The target is the PhnB protein from Eubacteriales.

Target sequence: MYRSMMQIYVNESGKAVELYQKAFDAELVASYTNSDGTYMHAELNVYGQILAISEALKDEERITGTTMQFCLHFGDGKEELVQKAYNVLKDNAKIIYPLSPCTYSTLMVDLIDEYGVRWCLFI

Starting minibinder sequence: SKYGEPINEIKIENPKDETTKEVVLMMARRPRRHGYRAAVADGILHVYEPGEDGDPDEDLTEDEKDAAILEELNQ

This is the structural model for those sequences.
Amino acid sequence: MYRSMMQIYVNESGKAVELYQKAFDAELVASYTNSDGTYMHAELNVYGQILAISEALKDEERITGTTMQFCLHFGDGKEELVQKAYNVLKDNAKIIYPLSPCTYSTLMVDLIDEYGVRWCLFI
Amino acid sequence: SKYGEPINEIKIENPKDETTKEVVLMMARRPRRHGYRAAVADGILHVYEPGEDGDPDEDLTEDEKDAAILEELNQ
């Protein structure tokens, strides 16, 4: 295996990159910009894992399903990182499980963000 | 351009880098699966809308199109 990444296809990819940079303090480590300022391809370093973001093609319909989720296990003592990401992502999101204790973590949230990406963020 | 005017042009930095080559191929393959044309010339990836008069590269396999992109990146 050379490398792996999670690839998403979104509308308004410039705004999506800004959202995830704010949520995760993520570094933009690769950038291939279309002439209109959207990304043909962008790579964010999200705590050592690459999130790849590309502008959806104009004739492509996005379908949001329930079979995929990006899980970030921050570990004990990192509650502020979970809280920060939640505060950024919660606007226009569908909250599946509220930010609260659960059976395997003292702080967890499960949400689908405004771009249709599903996250589990927990300590 | 033999394909007309492109709808996207992406400058390719470090074209001989192996990760860059893989990303360029990924960026070309996806629009091609949707009927767009993608080609590299002079360190730029060009994407074109489908043409009614056909694809000048219609006799090329997908592997041959990828090889042509890699050849351009290696020059």

All structures and effects on binding described here are computed predictions, not measurements.

## Mutant 1: position 19

With aspartate in place of the binder's Thr19, the design ranks lower than the starting sequence, which remains the running best. Thr19, in the first helix, rests against target Tyr2 and hydrogen-bonds to it, partly through the backbone. The mutant cannot be placed reliably on the target, so disruption of this contact is only a possible explanation.

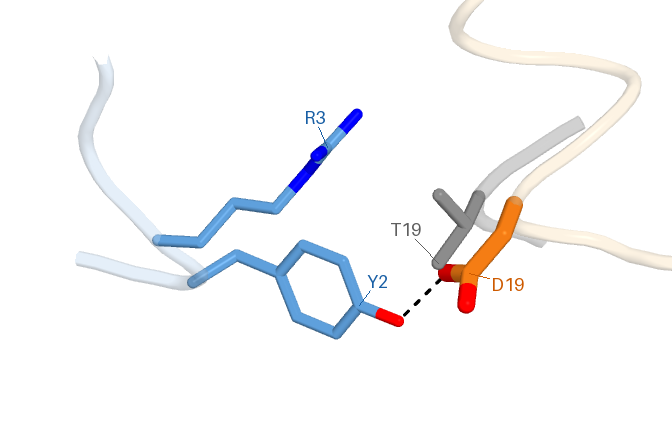
Aspartate (orange) in place of the binder's Thr19 (gray), with target Tyr2 and Arg3 in blue. The close-ups each come from a single predicted structure, whose polar contacts are dashed; the text goes by what most predictions agree on, which may be fewer bonds.

## Mutant 2: position 8

Aspartate in place of the binder's Asn8 leaves predicted binding about the same and is not kept. Both side chains lie against target Asn34 from the binder's first strand, and aspartate adds hydrogen bonds to the backbone and side chain of target Ser35. Their benefit may be offset by the cost of drawing a charged group away from water.

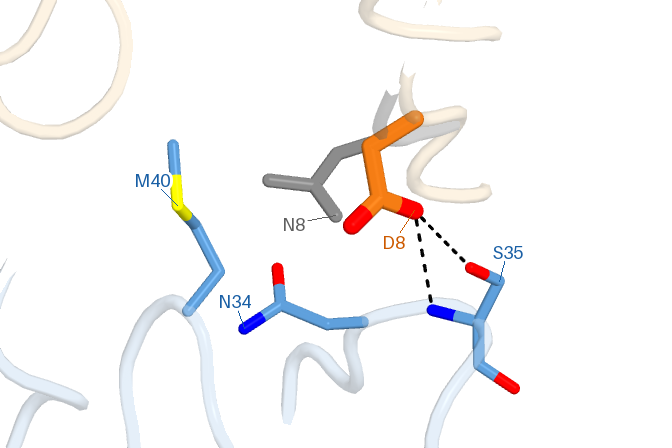
Aspartate in place of Asn8, with target Asn34, Ser35 and Met40.

## Mutant 3: position 30

Predicted binding is weaker with leucine in place of the binder's Arg30, and the change is dropped. This first-helix arginine lies against target Tyr9 and Leu57 and forms a salt bridge with target Glu60. Leucine is shorter and cannot pair with a charge, which plausibly explains the loss, although its own contacts are uncertain.

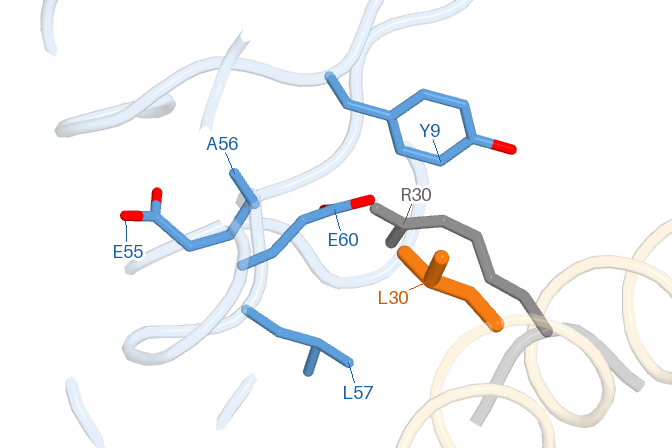
Leucine in place of Arg30, with target Tyr9, Leu57 and Glu60.

## Mutant 4: position 18

Glutamine in place of the binder's Glu18 ranks higher and becomes the running best. The glutamate, in the first helix, only grazes target Tyr2, and glutamine has no persistent partner on the target. Elsewhere, binder Asn8 gains hydrogen bonds to target Asn34 and to the side chain and backbone of Ser35. Removing the charge may help indirectly, but similar bonds to Ser35 bring no gain in mutant 2, so the cause remains unclear.

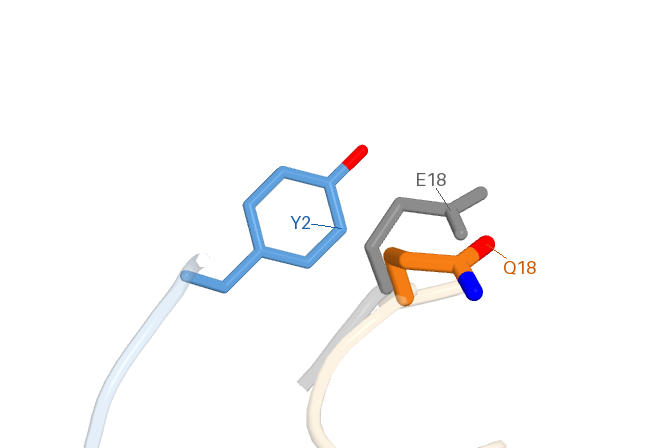
Glutamine in place of Glu18, with target Tyr2.

## Mutant 5: position 19

Tryptophan in place of the binder's Thr19 makes predicted binding far weaker, so threonine stays. In the running best, Thr19 makes only a glancing contact with target Arg3. No dependable bound arrangement emerges for the mutant. Taken with the aspartate result, this suggests that a small, neutral side chain suits the position even when its direct contact is slight.

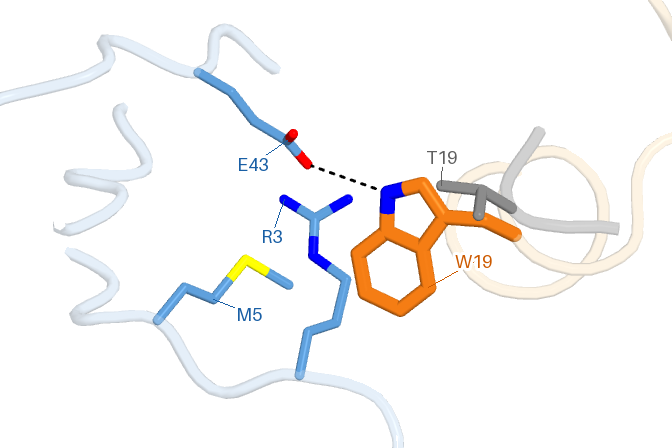
Tryptophan in place of Thr19, with target Arg3, Met5 and Glu43.

## Mutant 6: position 9

The design ranks far lower with valine in place of the binder's Glu9, and the running best stands. Glu9, in the first strand, forms a backbone hydrogen bond to target Ser35. Valine could in principle make the same bond, and the mutant's placement is uncertain, so the contacts do not explain the drop.

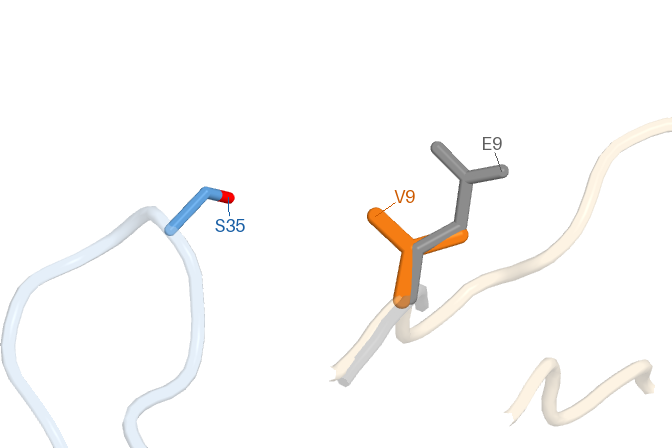
Valine in place of Glu9, with target Ser35.

## Mutant 7: position 20

With valine in place of the binder's Thr20, predicted binding is stronger, and the change is carried forward alongside Gln18. Either residue at this first-helix position just brushes target Tyr32, but binder Ile10 now also contacts target Thr33. Valine keeps threonine's branched shape while exchanging a hydroxyl for a methyl group, which may help the helix and strand settle against the target.

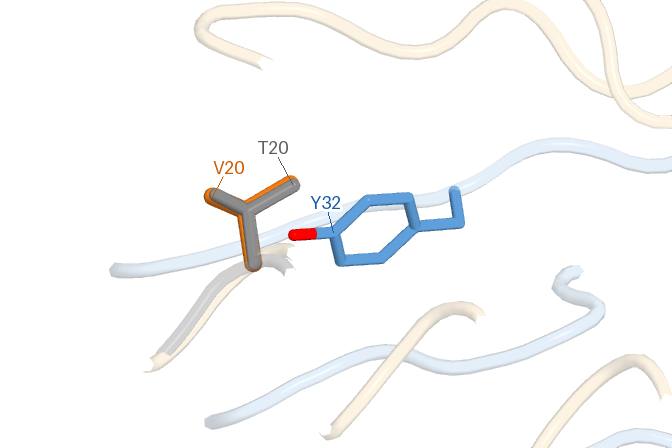
Valine in place of Thr20, with target Tyr32.

## Mutant 8: position 23

Tryptophan in place of the binder's Val23 ranks far lower and is discarded. Val23 projects from the first helix onto the rings of target Tyr32 and His41. The mutant yields no trustworthy model of the complex, but a likely inference is that the large indole ring cannot fit where valine sits.

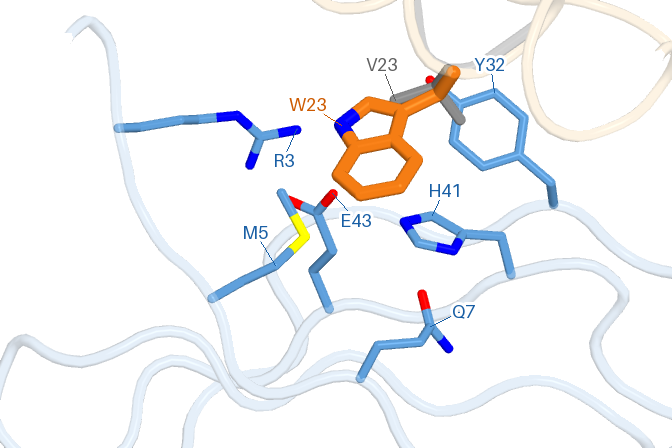
Tryptophan in place of Val23, overlaid on the earlier design's pose, with target residues including Tyr32, His41 and Glu43.

## Mutant 9: position 30

Predicted binding is far weaker with tryptophan in place of the binder's Arg30, and arginine is retained. By this stage the arginine hydrogen-bonds to the backbone of target Glu55, besides touching Tyr9 and Leu57 and pairing with Glu60. Where the mutant would sit is unresolved. A rigid, neutral ring presumably cannot reproduce what a flexible chain with a charged tip provides.

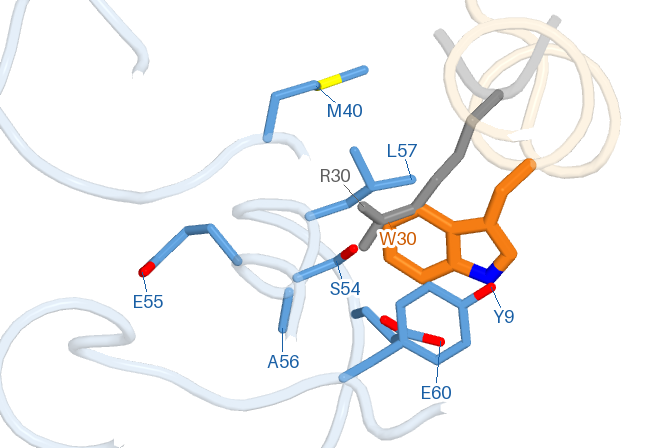
Tryptophan in place of Arg30, with target Tyr9, Glu55, Leu57 and Glu60.

## Mutant 10: position 23

With proline in place of the binder's Val23, the design ranks far lower, so valine stays. Proline keeps the contact with target Tyr32 but loses His41, and a hydrogen bond from binder Thr19 to target Tyr2, present in the running best, disappears. Proline lacks the amide hydrogen used in helical bonding, so it may distort the first helix as well as fit the site less well.

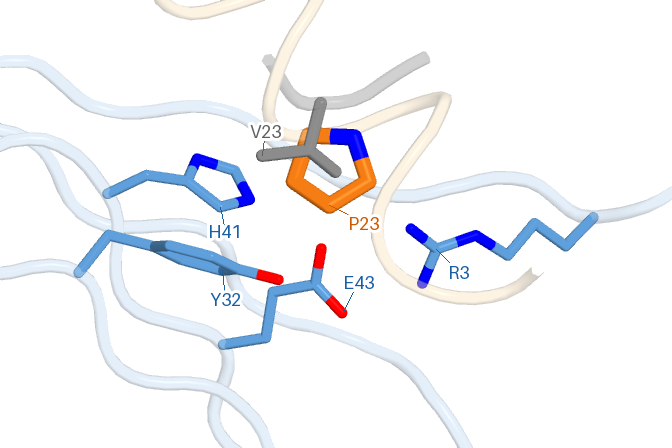
Proline in place of Val23, with target Arg3, Tyr32, His41 and Glu43.

## Mutant 11: position 31

Leucine in place of the binder's Pro31 gives stronger predicted binding and joins Gln18 and Val20 in the running best. Proline contacts target Met40, whereas leucine reaches both Met40 and Leu57. The longer side chain appears to cover more of this hydrophobic patch. Removing a proline may also steady the first helix, and this mutant does not separate the two effects.

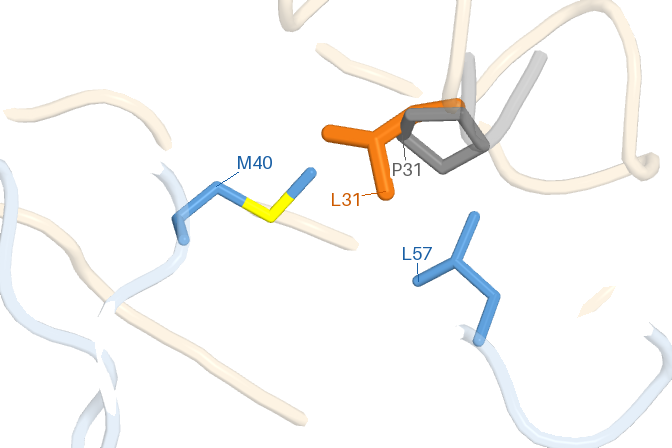
Leucine in place of Pro31, with target Met40 and Leu57.

## Mutant 12: position 9

Valine in place of the binder's Glu9, now tested with Val20 and Leu31 present, ranks about level with the running best and is not adopted. The backbone hydrogen bond to target Ser35 persists with either side chain. The contrast with the large loss in mutant 6 suggests that the intervening changes make the interface more tolerant, though neither can be credited alone.

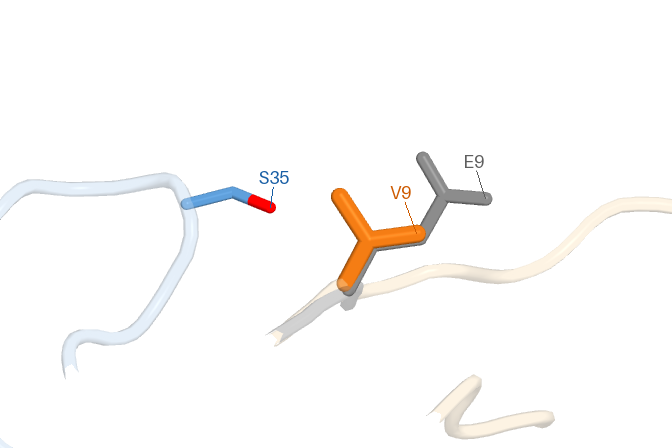
Valine in place of Glu9, shown beside target Ser35.

## Mutant 13: position 54

Predicted binding is essentially unchanged with aspartate in place of the binder's Gly54, and glycine remains. Neither residue at this loop position makes lasting contact with the target, so the added charge apparently has no partner there to attract or repel.

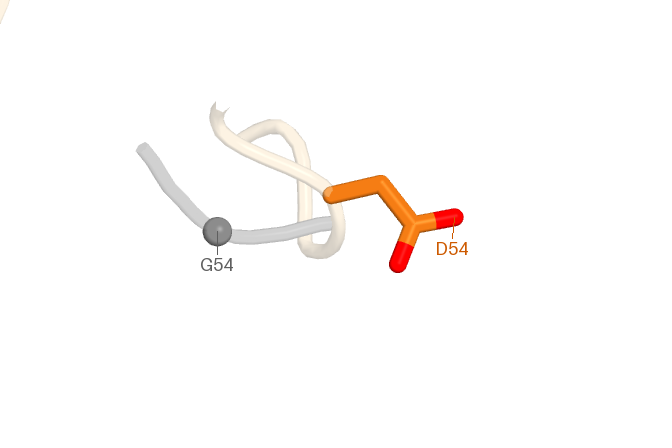
Aspartate in place of Gly54, with no target residue near enough to show.

## Mutant 14: position 49

Lysine in place of the binder's Glu49 ranks about the same and is not carried forward. This loop glutamate forms a salt bridge with target Lys58 in the starting design, but has no stable target contact in the running best. Lysine has none either. Tolerance of the reversed charge suggests that the interface does not depend on that early pairing.

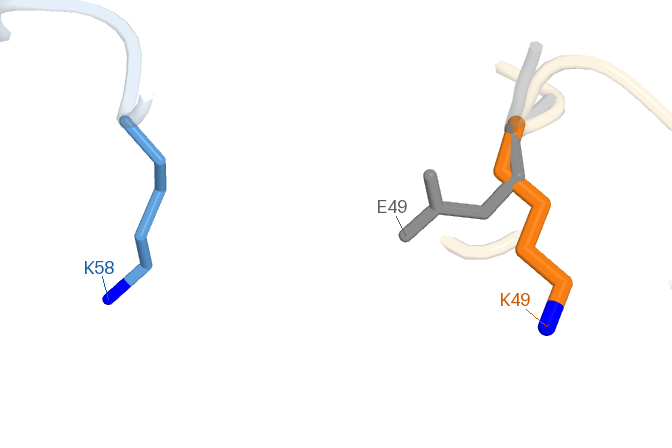
Lysine in place of Glu49, with target Lys58.

## Mutant 15: position 68

With leucine in place of the binder's Ala68, predicted binding holds steady, and the running best is kept. The position lies in the second helix, where neither side chain engages the target. Extra hydrophobic bulk seems to offer little without a target surface to cover.

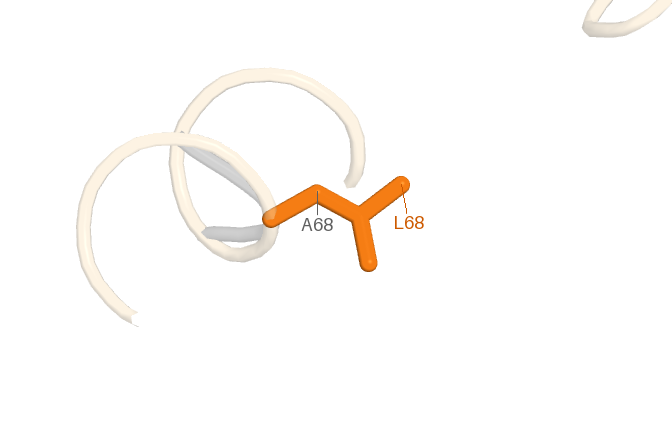
Leucine in place of Ala68, with no target residue close enough to draw.

## Mutant 16: position 49

Phenylalanine in place of the binder's Glu49 makes no appreciable difference to the ranking and is set aside. Like glutamate, the aromatic ring finds no consistent contact with the target. Acidic, basic and aromatic residues thus fare alike here, as expected of a loop position that contributes little to the interface.

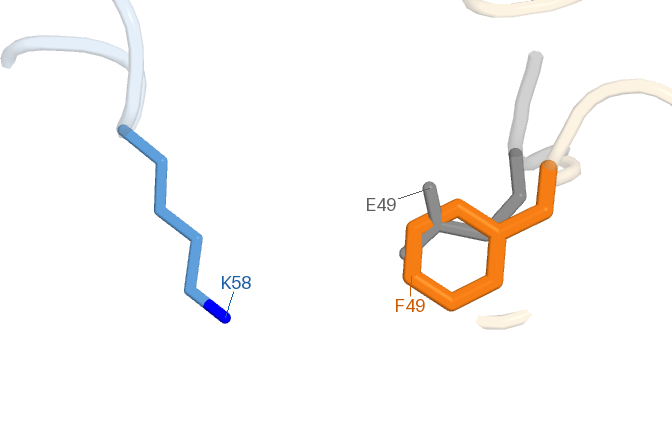
Phenylalanine in place of Glu49, with target Lys58.

## Mutant 17: position 30

Methionine in place of the binder's Arg30 makes predicted binding far weaker and is rejected. It preserves arginine's contacts with target Met40 and Leu57, but loses the contact with Tyr9, the hydrogen bond to the Glu55 backbone and the salt bridge with Glu60. Binder Leu31 also loses touch with target Leu57. Together with the leucine and tryptophan results, this implies that nonpolar contact cannot substitute for arginine's charged, hydrogen-bonding tip.

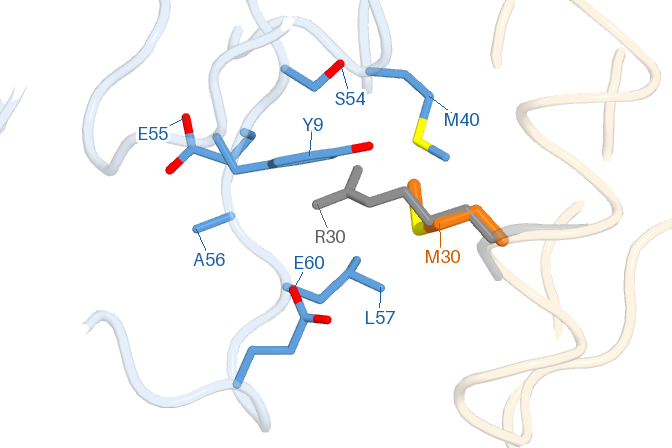
Methionine in place of Arg30, with target Tyr9, Met40, Glu55, Leu57 and Glu60.

## Mutant 18: position 1

The ranking is much the same with glycine in place of the binder's Ser1, so serine stays. Neither residue at the amino terminus has a sustained contact with the target, which is consistent with the lack of effect.

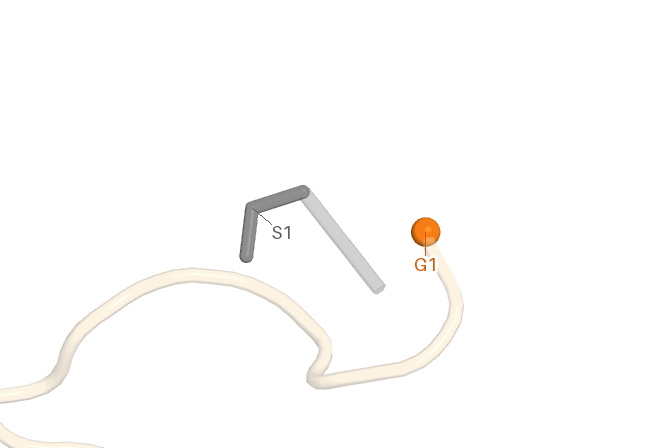
Glycine in place of Ser1, with the earlier binder overlaid on the new pose and no target residue near enough to show.

## Final design

The best design overall is mutant 11, with glutamine in place of Glu18, valine in place of Thr20 and leucine in place of Pro31. It ranks far higher than the starting design, and its interface is predicted with confidence.

Final sequence: SKYGEPINEIKIENPKDQTVKEVVLMMARRLRRHGYRAAVADGILHVYEPGEDGDPDEDLTEDEKDAAILEELNQ

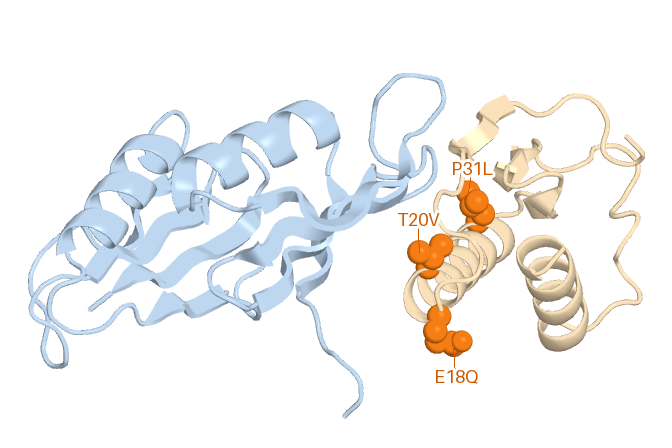
The whole final complex, with the target in pale blue, the binder in pale orange and side chains that differ from the start as orange spheres.

## What the predictions favor

The modelled interface rests on the binder's first strand and first helix. On the strand, the predictions favor hydrogen bonding from Asn8 to target Asn34 and Ser35, and from the backbone of position 9 to Ser35. Hydrophobic side chains fill the center. Binder Ile10 covers target Tyr32, Thr33 and Met40, binder Met26 meets target His41, and binder Met27 spans target Tyr32, Met40 and His41. Farther along the helix, His34 lies against target Leu57, Asp59 and Glu60 and hydrogen-bonds to Glu60. Positions 10, 26, 27 and 34 are never varied, so their roles are inferred from contacts alone.

Among the tested binder positions, the predictions favor a compact valine at 23 against target Tyr32 and His41, arginine at 30 to reach target Glu60 and the Glu55 backbone, and leucine at 31 across target Met40 and Leu57. At the edge of the interface, they favor neutral residues: glutamine at 18, threonine at 19 and valine at 20.

They disfavor hydrophobic replacements for Arg30, tryptophan or proline at 23, and aspartate or tryptophan at 19. Valine at 9 is tolerated in one background and costly in another, with no gain in either. The changes tried at 1, 49, 54 and 68, which lack lasting target contacts, leave predicted binding about where it is.